The target was a DUF5753 domain-containing protein from Deinococcus, possibly a single domain of it.

Target sequence: MGWRIFATAEIRDSHATLYLTPQQTVCLRAKAGEALLLDRAYATVEDAIMDAAVQPQLPQPLYDALLDAVERRSHAEAEELRWTPQWPDDS

Starting nanobody, numbered sequentially along the chain: EVQLVESGGGLVQPGGSLRLSCVGSGRIEDFNFLGWYRQAPGQEPEFLARISWDGELKYADSVKGRFTISRDLAKSTVYLQMDYLKPEDTAVYYCNAVNIRRRENAWGQGTQVTVSS

Predicted complex (target, then binder):
């Protein structure tokens, strides 16, 4: 599948990635070390951020870093990244 | 934390209109998402409408063309104009506000809308 990274954040051993699927849905995956914290799909980036904001299992430092990464990608950069044909792990 | 208070619900005949109001205790422009949901007895909650931080609007297909969300920032108020009401619109209507920086997720207590002849 052609997945494209929209935003990614790392804090110590924790990682969160927000990316587009080939079906133009959005996935948010977060891990602390090997522990899966969140792995959900959404129709839009806005839906993903709205859900992430209310998920208590996302540690605050990781959430803040993810939100900062999303904000750097707002508007024109976010639209350009939607068309980048890259897998999430090859960004 | 912001408090949200809905009003404007009531009994209306099919084909009628209602305007719901949701007054926030603080600055609603500080919230990235302002929205309306409803829940009928025995049903799961249903998303209806949302205003995003950039002013973009989103509507559920079930209400598109009949419902209009708007806001008045000076009055700290979010509105839901509901036209061409049907019996299936009968539900408790909830206002919602989300601040993504503070991770605030505020809900009102709900206002009952009943569409019946």
């Amino acid at each position: 599948m052609g997945w494209r990274i929209f935003a990614t954040a790392e804090i110590r051993d924790s990682h969160a990635t927000l990316y587009l699927t080939p079906q133009q849905t959005v996935c948010l995956r977060a891990k602390a070390g090997e522990a899966l914290l969140l792995d959900r799909a959404y129709a839009t980036v806005e839906d993903a951020i709205m859900d992430a904001a209310v998920q208590p299992q996302l540690p605050q430092p990781l959430y803040d870093a993810l939100l900062d990464a999303v904000e750097r990608r707002s508007h024109a950069e976010a639209e350009e990244l939607r068309w980048t044909p890259q897998w999430p792990d090859d960004s | 934390e912001v408090q949200l208070v809905e009003s404007g619900g009531g009994l209306v005949q099919p084909g009628g209109s209602l305007r719901l109001s949701c007054v926030g205790s603080g600055r609603i422009e500080d919230f990235n998402f302002l929205g309306w949901y409803r829940q009928a007895p025995g049903q799961e909650p249903e998303f209806l409408a949302r205003i995003s931080w950039d002013g973009e609007l989103k509507y559920a297909d079930s209400v598109k063309g009949r419902f209009t969300i708007s806001r008045d920032l000076a009055k700290s108020t979010v509105y839901l104009q509901m036209d061409y009401l049907k019996p299936e619109d009968t539900a408790v209507y909830y206002c919602n506000a989300v601040n993504i920086r503070r991770r605030e997720n505020a809900w009102g207590q709900g206002t009952q809308v009943t569409v019946s002849s």

All structures and effects described here were predicted by computation and assessed at the binding interface, not measured.

## Design 1: E56R/N105I

E56R/N105I ranked better than the starting nanobody. In CDR2, Glu56 had sat near the like charge of target Glu46, whereas Arg56 formed a salt bridge with it, packed against target Arg82 and hydrogen-bonded to that residue's backbone. In CDR3, Ile105 touched target Val54 as Asn105 had, and binder Asn32 gained contact with target Trp87. Relief of charge repulsion was the likeliest benefit, although neither mutation was tested alone. This design became the parent sequence.

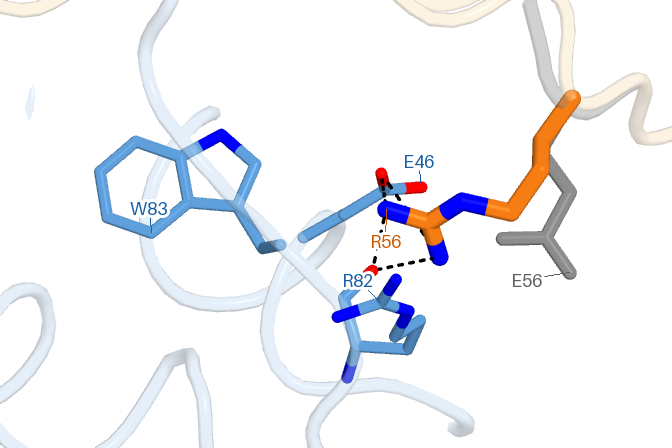
E56R near target Glu46, Arg82 and Trp83, with the old binder overlaid on the new pose (old side chain gray, new orange, target residues blue). The close-ups each come from a single predicted structure, whose polar contacts are dashed; only those that persist from model to model count as bonds in the text.

## Design 2: F33Y

F33Y left predicted affinity essentially unchanged. The CDR1 ring still packed against target Glu46 and Met50, and its new hydroxyl hydrogen-bonded to Glu46. Binder Trp53 lost contact with target Gln86, perhaps offsetting that gain. The mutation was not kept.

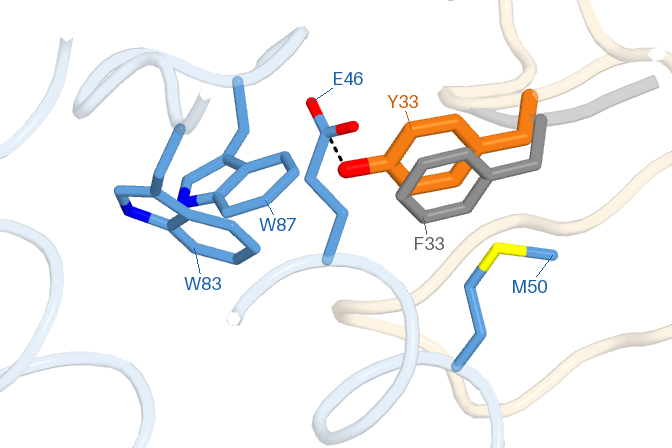
F33Y with target Glu46, Met50, Trp83 and Trp87.

## Design 3: R103L

R103L was strongly disfavored by the calculation. In CDR3, Arg103 had hydrogen-bonded to the target backbone at Ala52, Ala53, Gln55 and Leu58, bonded to Gln60, and packed against Ala53 and Tyr63. Leucine cannot donate side-chain hydrogen bonds, which probably explained why the variant could not be placed reliably. Arg103 was retained.

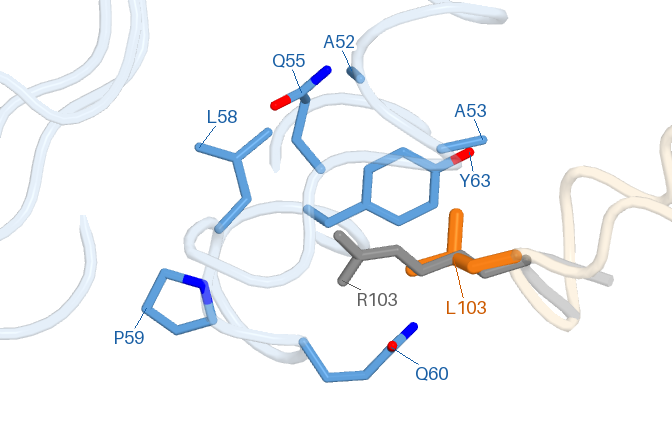
R103L overlaid on the earlier pose, near target Ala52, Ala53, Gln55, Leu58, Gln60 and Tyr63.

## Design 4: V98L

V98L was expected to enhance affinity. Val98 in CDR3 had only grazed target Met50, while the longer leucine packed against it, apparently filling a hydrophobic gap. Leu98 joined the parent sequence.

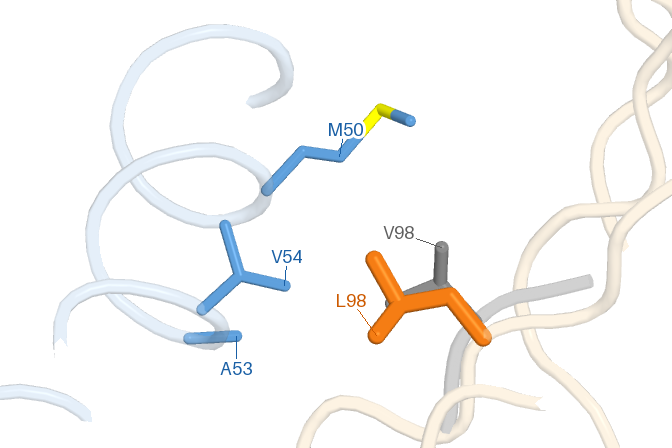
V98L with target Met50, Ala53 and Val54.

## Design 5: F33L

With F33L, predicted affinity was much lower. Leu33 kept contact with target Met50 but not Glu46, and the nanobody shifted. Binder Leu98 reached target Ala53, but Arg56 lost its salt bridge to Glu46. An aromatic ring thus seemed necessary to span both target residues and hold the pose, and the mutation was dropped.

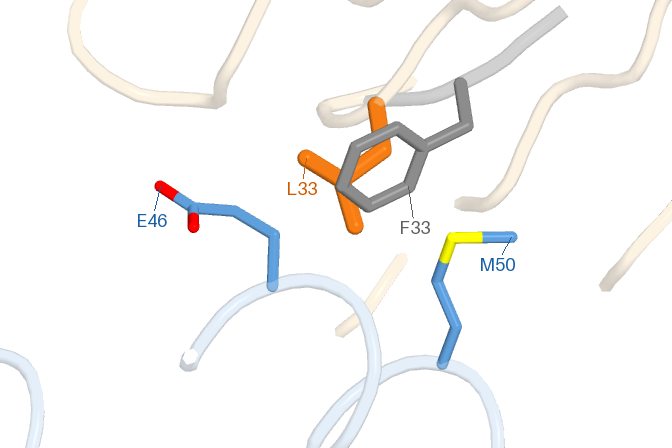
F33L with target Glu46 and Met50.

## Design 6: S52T/L98N

S52T/L98N ranked far worse and yielded no dependable binding geometry. Ser52 in CDR2 had made only marginal contact with target Glu46, whereas Leu98 had rested on target Met50. A polar amide at that hydrophobic contact was the more plausible cause, but the threonine may have contributed. Neither was kept.

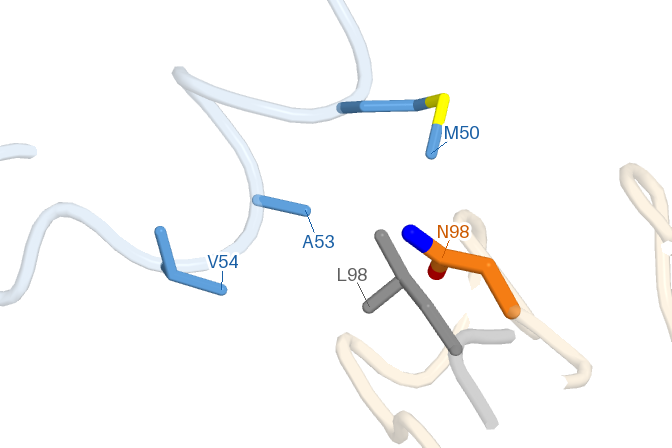
L98N with target Met50, Ala53 and Val54.

## Design 7: L98V/I100M

The calculation strongly disfavored L98V/I100M, whose position on the target was uncertain. Returning to valine undid the earlier gain at target Met50. In CDR3, Ile100 had packed against target Ile49, Ala53 and Leu67, with a backbone hydrogen bond to Tyr63. Because Val98 had previously supported a pose, the flexible methionine may have fitted this patch poorly, though it was not tested alone. The parent sequence was unchanged.

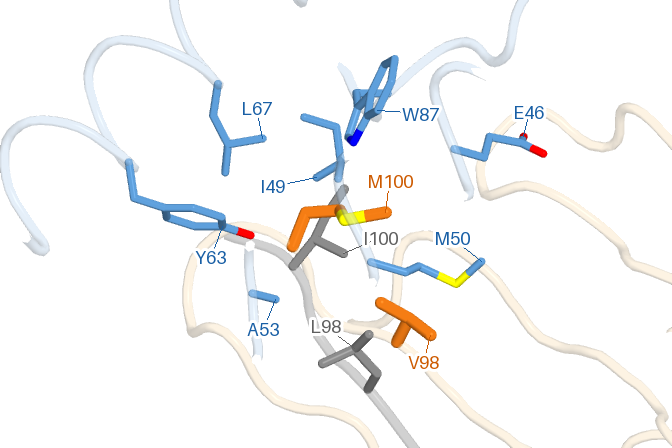
I100M and L98V near target Ile49, Met50, Ala53, Tyr63 and Leu67.

## Design 8: F33Y

F33Y, now made alongside Leu98, ranked better. Tyr33 again added a hydrogen bond to target Glu46 while packing against Glu46 and Met50. This time, binder Asn32 also bonded to the backbone of target Gln86, and Ile100 gained contacts with target Trp83 and Pro85. The contrast with design 2 suggested that tyrosine's benefit depended on Leu98, which shared the Met50 surface. Tyr33 was carried forward.

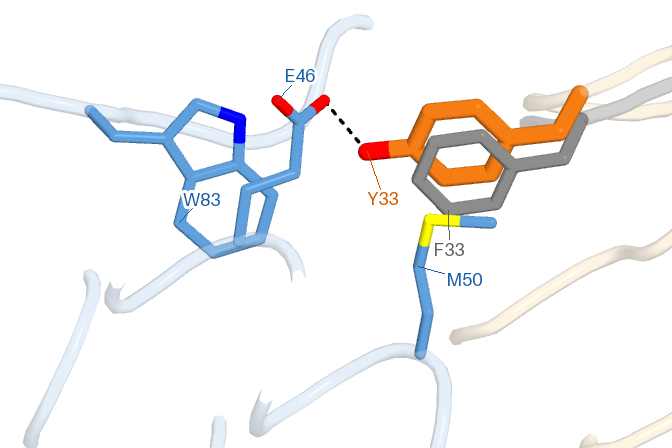
F33Y with target Glu46, Met50 and Trp83.

## Design 9: E29W/R50P

E29W/R50P was expected to reduce affinity sharply, and no convincing complex emerged. Glu29 in CDR1 had scarcely reached target Pro88, but Arg50 in CDR2 had formed salt bridges with target Glu46 and Asp47 and packed against Met50. Proline removed that charge and could distort the strand, making it the likelier cause, although the bulky tryptophan could not be excluded. Both were discarded.

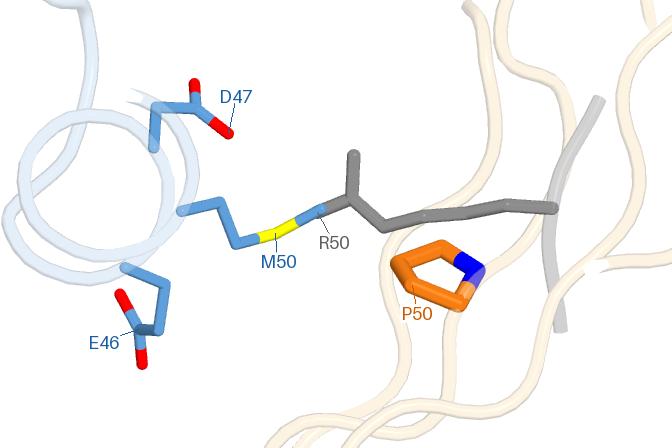
R50P with target Glu46, Asp47 and Met50.

## Design 10: W53S/I105N

W53S/I105N was favored by the calculation. Trp53 in CDR2 had packed against target Gln86 and Pro88, whereas Ser53 made no consistent contact. The restored Asn105 still touched target Val54. The contacts that binder Asn32 and Ile100 had gained in design 8 also disappeared. These losses did not explain the improvement, but suggested that the target's C-terminal stretch was dispensable. Both mutations entered the parent sequence.

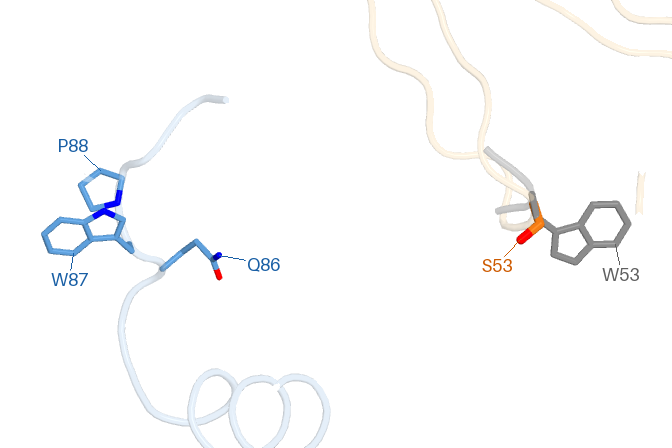
W53S with target Gln86, Trp87 and Pro88.

## Design 11: R103L

In the updated parent sequence, R103L again ranked far worse and was set aside. Leu103 packed against target Ala53, Gln60 and Tyr63 but made none of arginine's hydrogen bonds. The nanobody moved, and its Ile100 lost contact with target Ile49. Hydrophobic packing evidently could not replace the polar network.

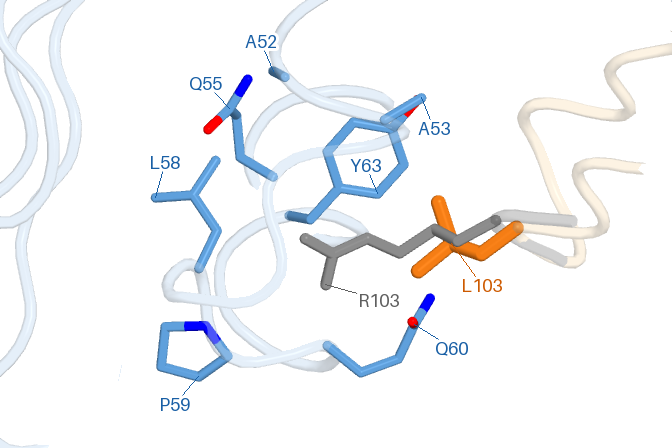
R103L near target Ala52, Ala53, Gln55, Leu58, Gln60 and Tyr63.

## Design 12: K58Q/R103V

Predicted affinity was far lower for K58Q/R103V, which lacked a reliable pose. Neutral glutamine removed the charge with which CDR2 Lys58 had paired with target Asp47, and valine could not reproduce the hydrogen bonds of Arg103. Losing the arginine was probably sufficient, leaving the cost of K58Q unresolved. Neither mutation was retained.

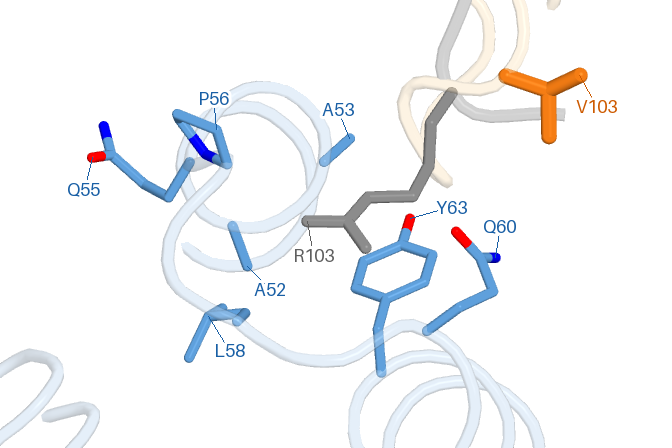
R103V overlaid on the earlier pose, near target Ala52, Ala53, Gln55, Leu58, Gln60 and Tyr63.

## Design 13: R103I

R103I was also heavily disfavored, with no well-defined complex. Like leucine and valine, isoleucine lacked the reach and hydrogen-bond donors that seemed to suit the target backbone where the helix ended after Val54. Arg103 stayed.

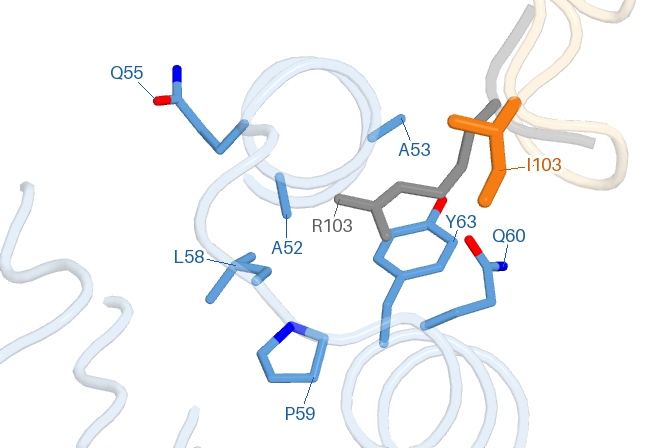
R103I overlaid on the earlier pose, near target Ala52, Ala53, Gln55, Leu58, Gln60 and Tyr63.

## Design 14: R50N/R103I

R50N/R103I ranked far worse. Asn50 still touched target Met50 but formed no salt bridges to Glu46 or Asp47, and Ile103 had no lasting target contact. In the displaced pose, binder Lys58 packed against target Asp47 and Leu98 against target Ala53, apparently without compensating. Since R103I alone had been strongly disfavored, the effect of R50N was unclear. Both were dropped.

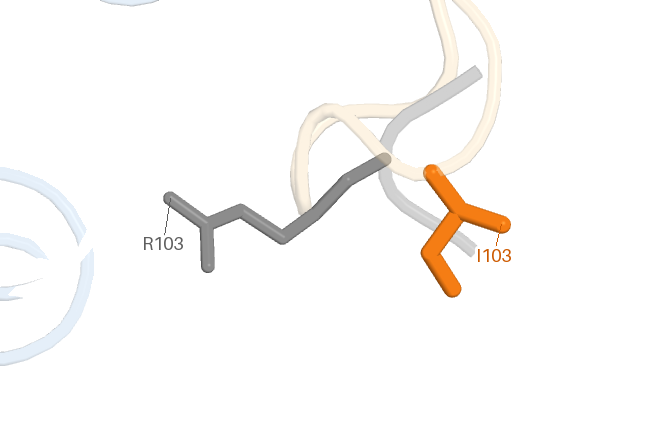
R103I with the old binder overlaid on the new pose and no target residue close enough to be drawn.

## Design 15: L98F

L98F was expected to reduce affinity greatly. Phe98 extended the packing from target Met50 to Ala53 and Val54, and binder Ile100 gained contact with target Leu67. The added contacts did not account for the result, though the rigid ring may have crowded a space suited to leucine. Leu98 remained.

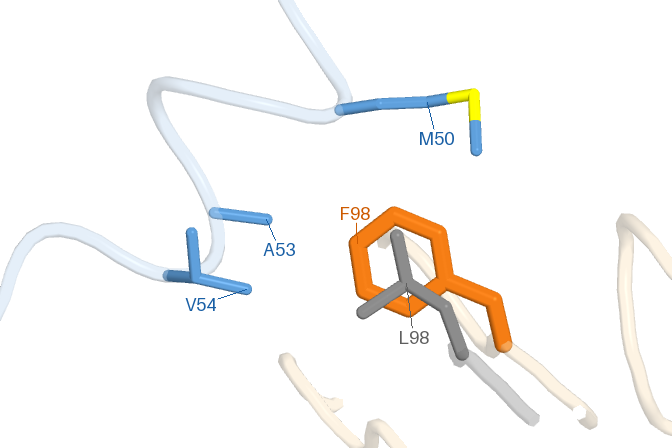
L98F with target Met50, Ala53 and Val54.

## Design 16: R50K

R50K ranked worse and was not adopted. Lys50 preserved the salt bridges to target Glu46 and Asp47 and the packing against Met50, while binder Ile100 gained contact with target Leu67. No lost contact explained the decline, but arginine's broader guanidinium group may have engaged the two carboxylates better.

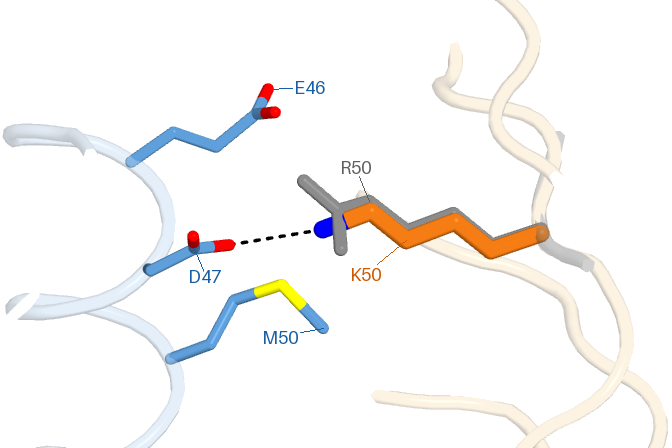
R50K with target Glu46, Asp47 and Met50.

## Final sequence and target preferences

Design 10 was the best overall, carrying F33Y/W53S/E56R/V98L. It ranked far better than the starting nanobody, and its interface was predicted with confidence.

Final sequence: EVQLVESGGGLVQPGGSLRLSCVGSGRIEDFNYLGWYRQAPGQEPEFLARISSDGRLKYADSVKGRFTISRDLAKSTVYLQMDYLKPEDTAVYYCNALNIRRRENAWGQGTQVTVSS

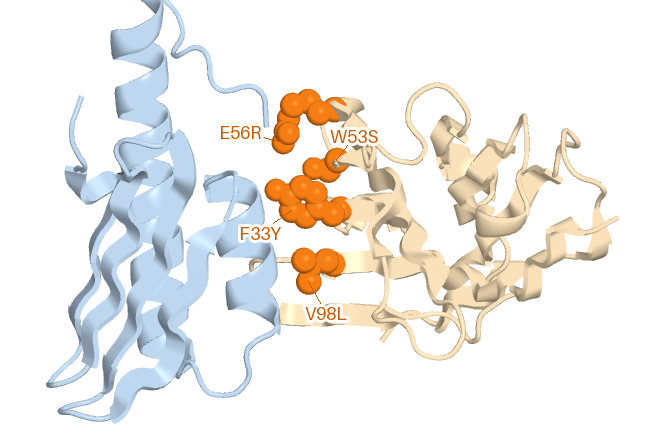
The final complex, with the target pale blue, the binder pale orange and side chains differing from the start shown as orange spheres.

The predictions favored positive charge facing target Glu46 and Asp47, supplied by binder Arg50, Arg56 and Lys58, with arginine preferred to lysine at position 50. Around target Met50, they favored a medium-sized aliphatic residue, Leu98, and an aromatic one, Tyr33, that also hydrogen-bonded to target Glu46.

In CDR3, the clearest preference was for Arg103, which bonded to the target backbone at Ala52, Ala53, Gln55 and Leu58. Binder Ile100 supplied hydrophobic packing against target Ile49. Binder Arg101, never mutated, paired with target Asp68 and Glu71, and Asn105 sufficed against target Val54.

The calculations argued against aliphatic residues at binder position 103, leucine at 33, valine or phenylalanine at 98, and probably negative charge near target Glu46. They favored well-fitted side chains at these central sites over additional contacts with the target's C-terminal stretch.